Q: The target is a DUF6894 domain-containing protein from Alphaproteobacteria.

Target sequence: MDRFYFDINDGERLTRDEVGNLCQSRKAMRDAAIKVLPDIARDELPDGDRRDFTVKVRDEGGHYLFQATLSLAAEWLDHQDE

Starting minibinder: SEELERRIKLQKLAAKIQGYANGFPDELIEEFMKELNERAEKLVEEMEKNGASPEEIFEAFLDERDEVFEKYLKKKKELEEEEEEEEEENN

In silico complex, binder last:
């Protein structure tokens, strides 16, 4: 098992993971990073019409290995609220 | 403090990631997070009442988080062993 660090960017602030997590495989690490994105979005939405939520995964050497992004783009189609 | 709350929120999210990374099924994740949230609320309330600094509270939260994670990791392993035994008995 290797230790991976999951840095989170909510579009306003990058928060670096200083603790890290032991993962059984690279696939487990990838799946966990993707699976948490809805939780981040649930906490931040509906604030903002353009939001990017990113999880970046790095190893103990500081090399980024994987990144996943969930994006929102919302707009009024009738343009009355712009 | 708002900074302590933000740090704890991040580490709760990190704990959830750790559960997923270790193969926790969704129902176990929900139980794990519920217990972690309950323990965190009690920990923060008690330590603030006793005059602990935000850093002391955060360090204690990390210890509590690790304890709760280990409890649920053990629970996951026990559930897997029960499933294996049932499959062997039925086969």
């Amino acid at each position: 098992m290797d230790r991976f660090y999951f840095d989170i960017n909510d579009g306003e602030r990058l928060t670096r993971d200083e603790v890290g997590n032991l993962c059984q495989s690279r696939k487990a690490m990838r799946d966990a990073a993707i699976k948490v994105l809805p939780d981040i979005a649930r906490d931040e939405l509906p604030d903002g019409d353009r939001r990017d939520f990113t999880v970046k995964v790095r190893d103990e050497g500081g090399h980024y290995l994987f990144q996943a992004t969930l994006s929102l783009a919302a707009e009024w189609l009738d343009h009355q609220d712009e | 403090s708002e900074e302590l709350e933000r740090r704890i929120k991040l580490q709760k999210l990190a704990a959830k990631i750790q559960g997923y990374a270790n193969g926790f099924p969704d129902e176990l994740i929900e139980e794990f997070m519920k217990e972690l949230n309950e323990r965190a609320e009690k920990l923060v309330e008690e330590m603030e009442k006793n005059g602990a600094s935000p850093e002391e509270i955060f360090e204690a939260f990390l210890d509590e988080r690790d304890e709760v994670f280990e409890k649920y990791l053990k629970k996951k392993k026990e559930l897997e062993e029960e499933e294996e035994e049932e499959e062997e008995e039925n086969n």

All structures and binding outcomes here are predicted by computation, not measured.

What does the binder substitution p.Gln18Glu do?

A: By the model, binding is about as likely as before, so the baseline stays. Binder Gln18, in helix 1, rests against target Asn21, while glutamate only grazes it.

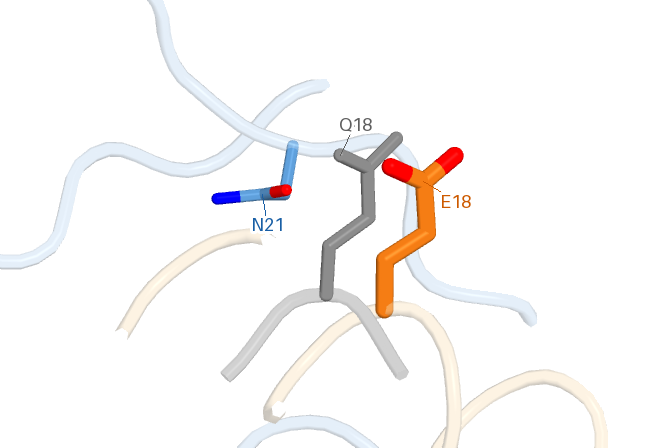
p.Gln18Glu beside target Asn21, with the old side chain gray, the new one orange and target residues blue. In every panel, a dashed line is a polar contact in that particular model; the text counts only contacts that most of the models share.

Q: What about p.Arg6Ile/p.Gln18Asn/p.Arg65Gln?

A: The predicted chance of binding hardly moves, and the variant is not kept. Binder Ile6 and Asn18 preserve the packing against target Arg13 and Asn21, respectively. In helix 3, binder Gln65 loses most of the arginine's contact with target Val19.

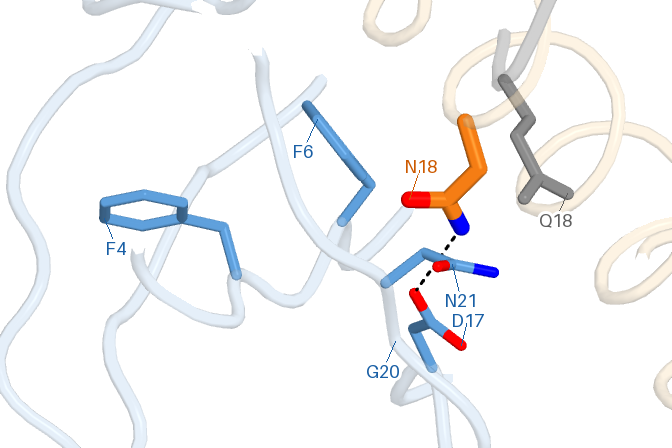
p.Gln18Asn with target Phe6, Asp17 and Asn21.

Q: And p.Gln11Phe/p.Ile17Tyr/p.Gln18Glu?

A: This variant is less likely to bind, by the model, and is dropped. It cannot be placed reliably on the target. Binder Ile17 normally sits against target Phe6 and Val36, where tyrosine may be too bulky, though its effect is not isolated.

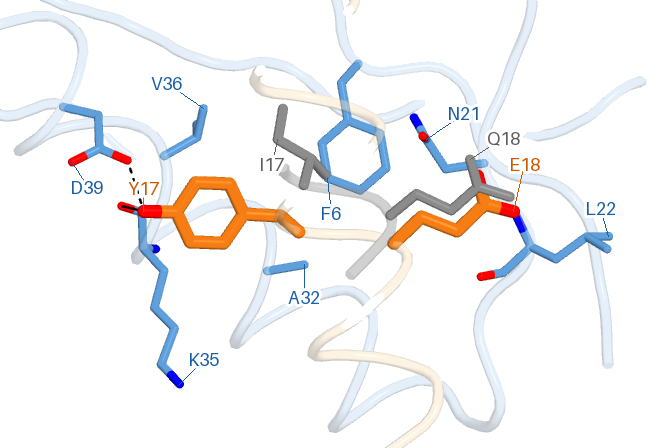
p.Ile17Tyr/p.Gln18Glu with target Phe6, Asn21 and Val36.

Q: How does p.Lys16Glu/p.Ala21Leu/p.Arg65Met fare?

A: The model finds binding far less likely, so the baseline stands. With no dependable pose, the reasons are inferred. Glutamate replaces binder Lys16's salt bridge to target Asp39 with possible repulsion, and leucine may crowd target Cys23, Gln24, Ala28 and Ala32, which binder Ala21 just reaches.

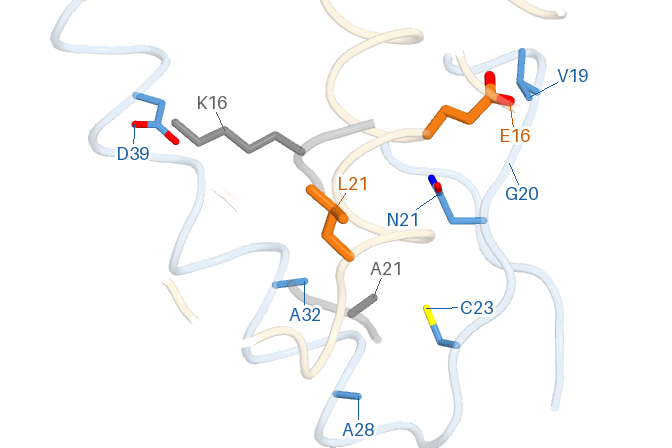
p.Lys16Glu/p.Ala21Leu laid onto the baseline pose, with target Cys23, Ala28, Ala32 and Asp39.

Q: What happens with p.Leu10Arg/p.Gln18Glu/p.Glu48Lys?

A: Binding becomes less likely in the prediction, and nothing carries forward. In the baseline, binder Leu10 lies against target Thr15, while binder Glu48, in helix 2, has no stable target contact. The variant's placement is uncertain, so contacts cannot identify the cause.

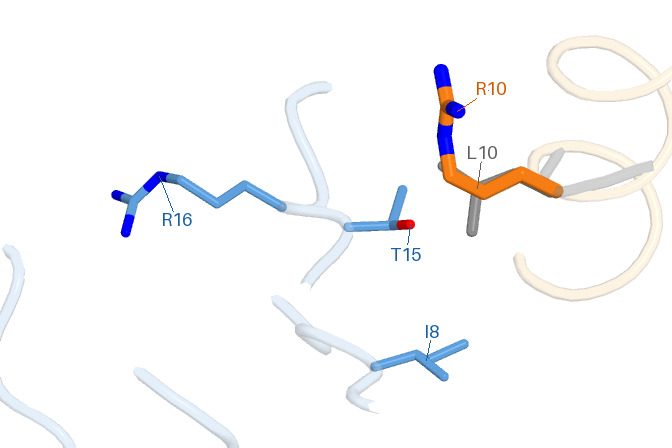
p.Leu10Arg laid onto the baseline pose, with target Ile8, Thr15 and Arg16.

Q: And p.Lys9Glu/p.Tyr20Glu/p.Arg65Phe?

A: It is predicted to be less likely to bind and is set aside, with no clear pose. Binder Lys9 ordinarily meets target Asp43, and binder Tyr20 covers target Ala32 and Lys35. Adding acids near that acidic target helix while removing an aromatic ring could explain the loss.

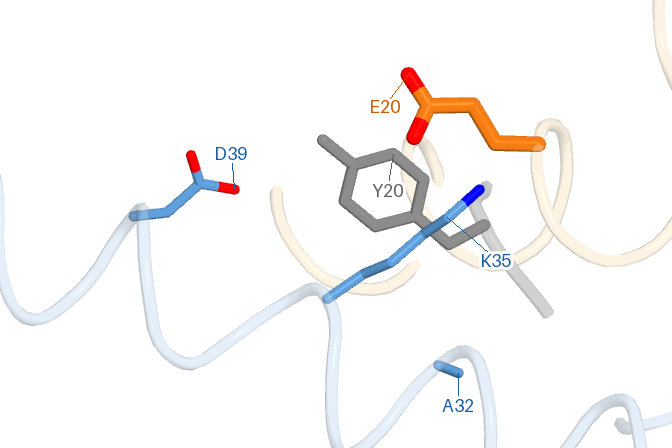
p.Tyr20Glu with target Ala32, Lys35 and Asp39.

Q: What does p.Gln11Tyr/p.Ile17Val/p.Asp26Trp give?

A: About the same modelled likelihood of binding, leaving the baseline in place. Binder Val17, branched and nonpolar like isoleucine, still contacts target Phe6 and Val36. Binder Asp26's salt bridge to target Lys35 disappears, while binder Tyr20 gains contacts with target Val36 and Asp39, perhaps compensating.

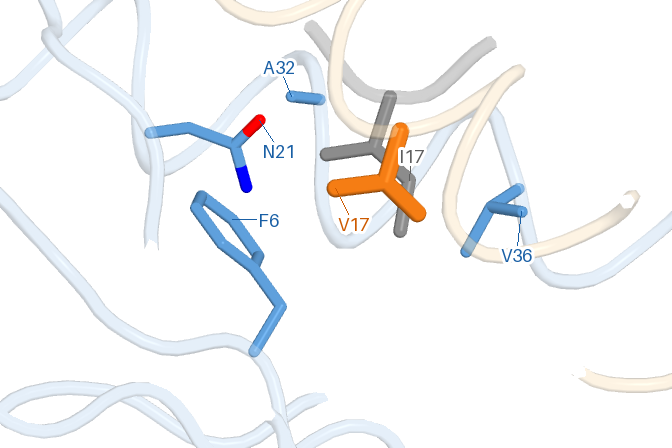
p.Ile17Val with target Phe6 and Val36.

Q: How about p.Ala14Ser/p.Tyr20Leu/p.Ala21Tyr?

A: The model rates it less likely to bind, so it is discarded. No trustworthy pose emerges. Losing the binder Tyr20 ring or forcing a large ring into binder Ala21's small space might hurt, but the effects cannot be separated.

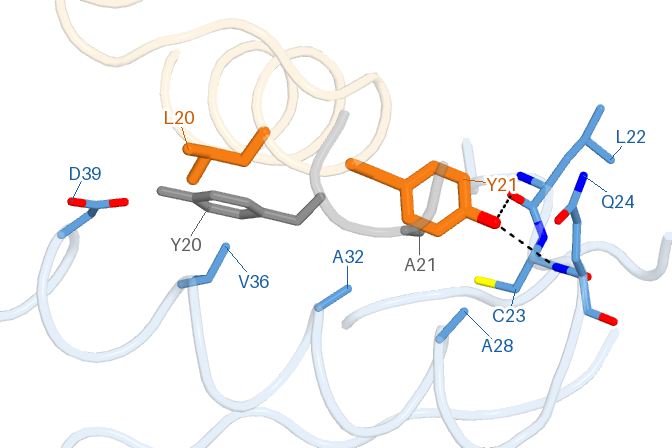
p.Tyr20Leu/p.Ala21Tyr with target Cys23, Gln24, Ala28 and Ala32.

Q: What does p.Gly23Asn do?

A: It makes binding more likely, by the model, and becomes the baseline. The glycine, in a binder loop, has no lasting target contact, and asparagine only brushes target Gln24. Binder Tyr20 also gains packing with target Val36 and a hydrogen bond to target Asp39. Those gains appear in an earlier neutral variant too, so the contacts do not fully explain the improvement.

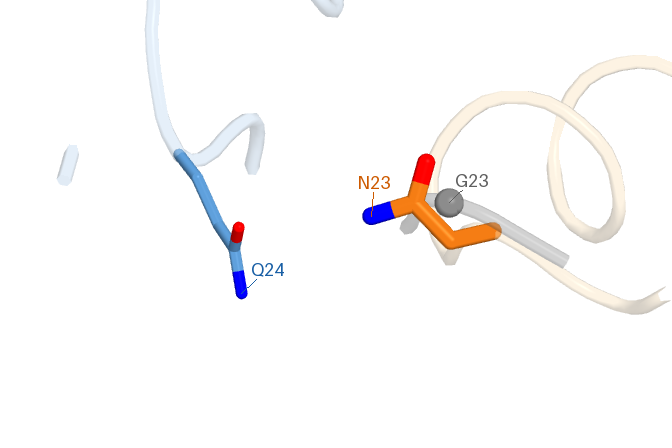
p.Gly23Asn beside target Gln24.

Q: And p.Tyr20Thr?

A: Predicted binding is far less likely, so tyrosine stays. Binder Tyr20 lies across target Ala32, Lys35 and Val36 and hydrogen-bonds to target Asp39. The variant has no reliable placement, and threonine is probably too short to do either job.

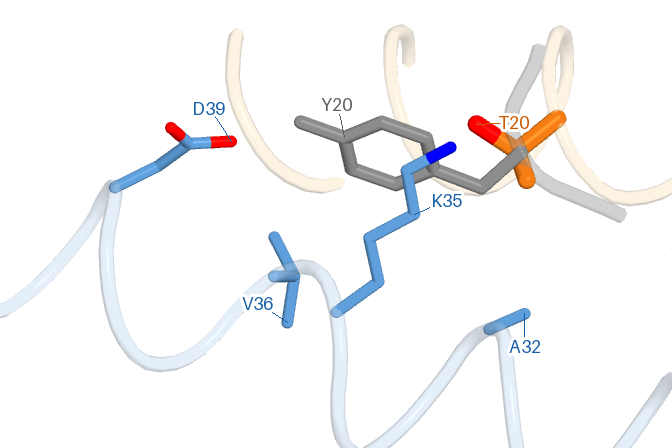
p.Tyr20Thr with target Ala32, Lys35, Val36 and Asp39.

Q: What about p.Lys9Arg?

A: The model sees no real change in the chance of binding, and lysine remains. Arginine keeps the positive charge but touches target Asp43 more lightly, while binder Leu13 picks up contact with target Asp39.

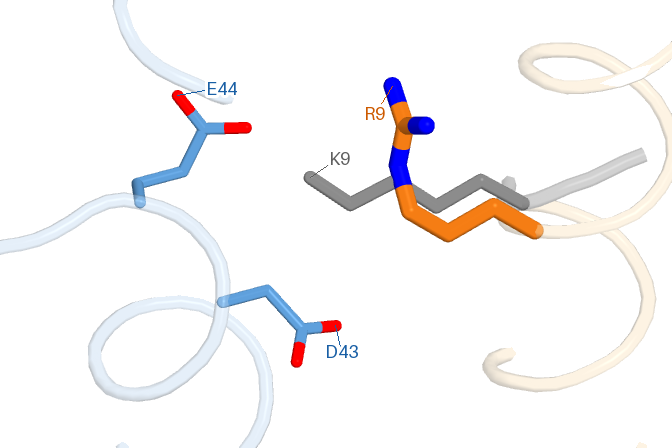
p.Lys9Arg with target Asp43 and Glu44.

Q: How does p.Leu10Tyr/p.Ala14Tyr/p.Phe58Arg fare?

A: It is more likely to bind, by the model, and all three substitutions enter the baseline. Binder Tyr10 keeps leucine's contact with target Thr15, adds target Ile8 and hydrogen-bonds to target Asp10. Where alanine makes no steady contact, binder Tyr14 packs against target Phe6, Ile8 and Asp17 and hydrogen-bonds to the Phe6 backbone. Binder Arg58 stays off the target. The rings plausibly fill unused space, though neither is tested alone.

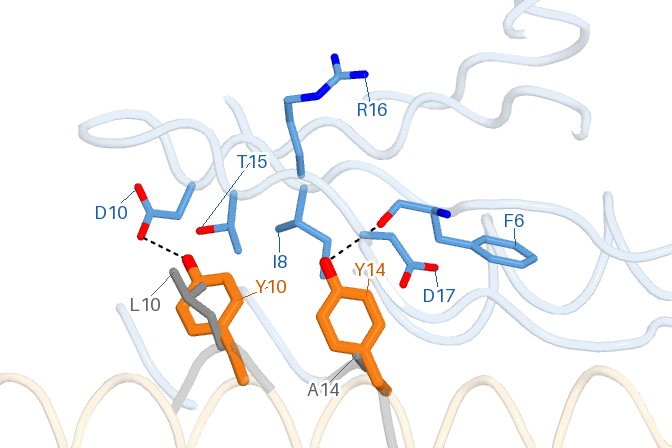
p.Leu10Tyr/p.Ala14Tyr with target Phe6, Ile8, Asp10, Thr15 and Asp17.

Q: And p.Glu3Lys/p.Leu13Ala/p.Asn23His?

A: Binding is far less likely in the model, and the baseline holds. The variant lacks a credible pose. Alanine probably cannot replace binder Leu13's packing against target Asp39 and Ile40, but binder Glu3's salt bridge to target Arg13 and binder Asn23 are removed too.

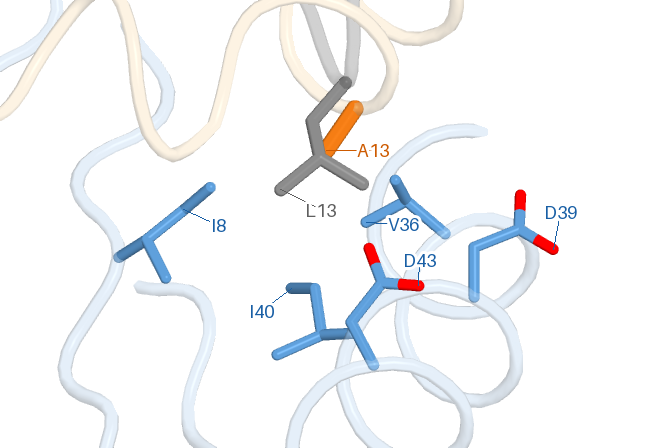
p.Leu13Ala with target Ile8, Val36, Asp39 and Ile40.

Q: What happens with p.Leu13Phe/p.Gln18Arg/p.Ala21Arg?

A: The model judges it far less likely to bind, and it is dropped. Yet binder Phe13 adds target Ile8, Val36 and Asp43 to leucine's contacts, and binder Arg18 still skims target Asn21. Binder Arg21 trades a backbone hydrogen bond with target Gln24 for a bond to the target Leu22 backbone. Crowding is possible, but the contacts do not explain so large a drop.

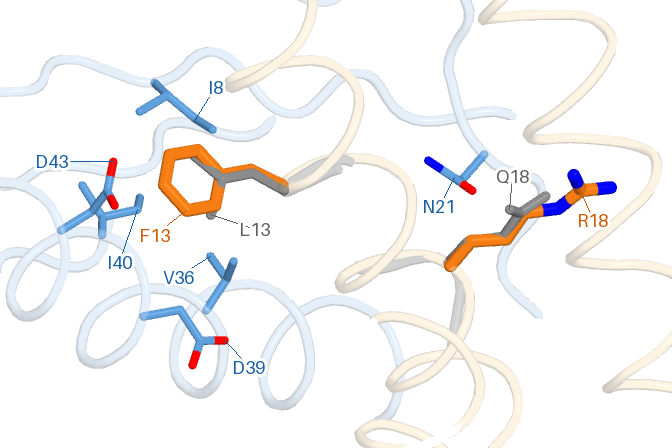
p.Leu13Phe/p.Gln18Arg with target Ile8, Asn21, Val36 and Ile40.

Q: How about p.Lys16Arg/p.Gly19Ala/p.Ala21Gly?

A: With binding predicted to be more likely, this becomes the baseline. Binder Arg16 packs against target Asp39, here without lysine's salt bridge or its closeness to the like-charged target Arg42. Binder Gly21 loses packing with target Cys23 but keeps the backbone bond to target Gln24. Binder Ala19 makes no stable target contact and may steady helix 1. No single substitution can take the credit.

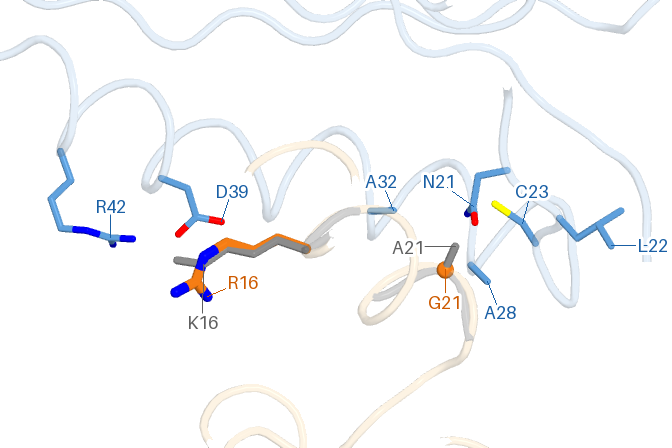
p.Lys16Arg/p.Ala21Gly with target Cys23, Asp39 and Arg42.

Q: And p.Arg6Tyr/p.Asn22Gln/p.Leu62Pro?

A: The computed likelihood of binding is much the same, so it is not adopted. Binder Tyr6 keeps contact with target Arg13 without the like charge and hydrogen-bonds to target Thr15. Binder Gln22 retains the bond to the target Leu22 backbone. However, binder Pro62 loses contact with target Val19, and binder Tyr10 loses its bond to target Asp10, so the effects may cancel.

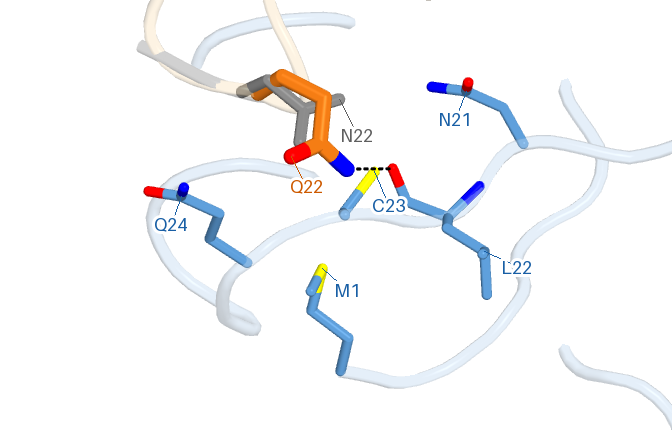
p.Asn22Gln with target Asn21, Leu22, Cys23 and Gln24.

Q: What does p.Glu3Lys/p.Tyr10Arg/p.Arg58Gly do?

A: By the model it is more likely to bind, and it is carried forward. Binder Arg10 keeps the packing against target Ile8 and Thr15, forms a salt bridge with target Asp10 and hydrogen-bonds to Thr15. That may outweigh losing binder Glu3's salt bridge, since binder Lys3 and Gly58 have no steady target contact. Arg10 and Lys3 each appear in earlier losing variants, so context seems to matter.

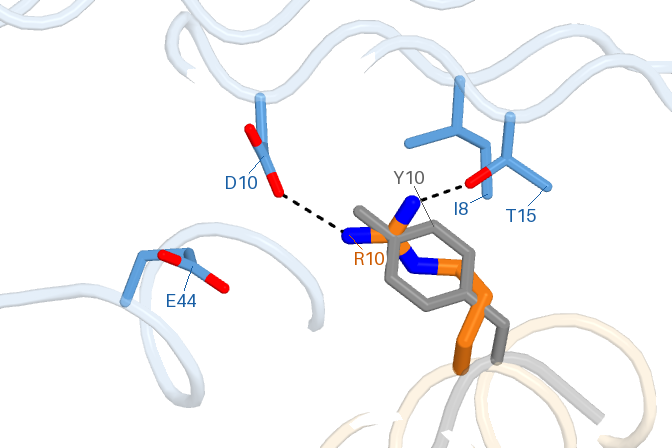
p.Tyr10Arg with target Ile8, Asp10 and Thr15.

Q: Which design is best overall?

A: That last variant, which the model places confidently and finds far more likely to bind than the start. It carries p.Glu3Lys/p.Leu10Arg/p.Ala14Tyr/p.Lys16Arg/p.Gly19Ala/p.Ala21Gly/p.Gly23Asn/p.Phe58Gly.

Final sequence: SEKLERRIKRQKLYARIQAYGNNFPDELIEEFMKELNERAEKLVEEMEKNGASPEEIGEAFLDERDEVFEKYLKKKKELEEEEEEEEEENN

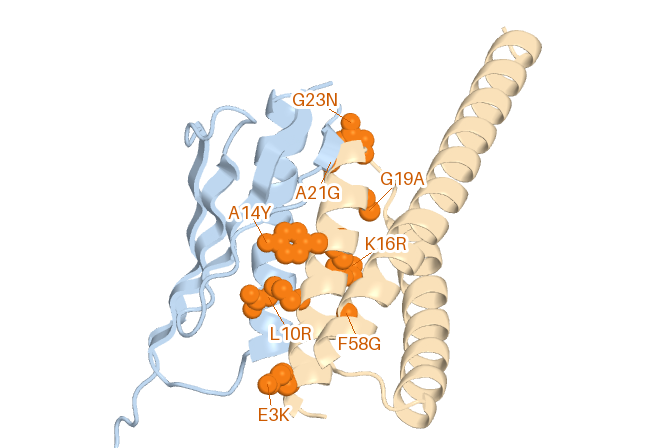
The final complex, with the target pale blue, the binder pale orange and side chains that differ from the start as orange spheres.

Q: What does this target want from a binder?

A: The predictions favor an interface carried by binder helix 1. At its center, aliphatic Leu13 and Ile17 together cover target Phe6, Ile8, Val36 and Ile40, with valine apparently tolerated at 17. Binder Tyr14 and Tyr20 each combine ring packing with a hydrogen bond, and the evidence is most direct for Tyr20.

Long, positive side chains at binder positions 10 and 16 suit target Asp10 and Asp39. Near the helix's end, the predictions favor a small residue at binder position 21, an amide at 22 to meet the target backbone, and asparagine at 23. Binder positions 6, 9 and 18 appear more forgiving.

The predictions argue against shortening binder Tyr20. Less certainly, because these substitutions come in combinations, they also disfavor bulk at 17 or 21, a much smaller or larger residue at 13, and acids at 9 or 16.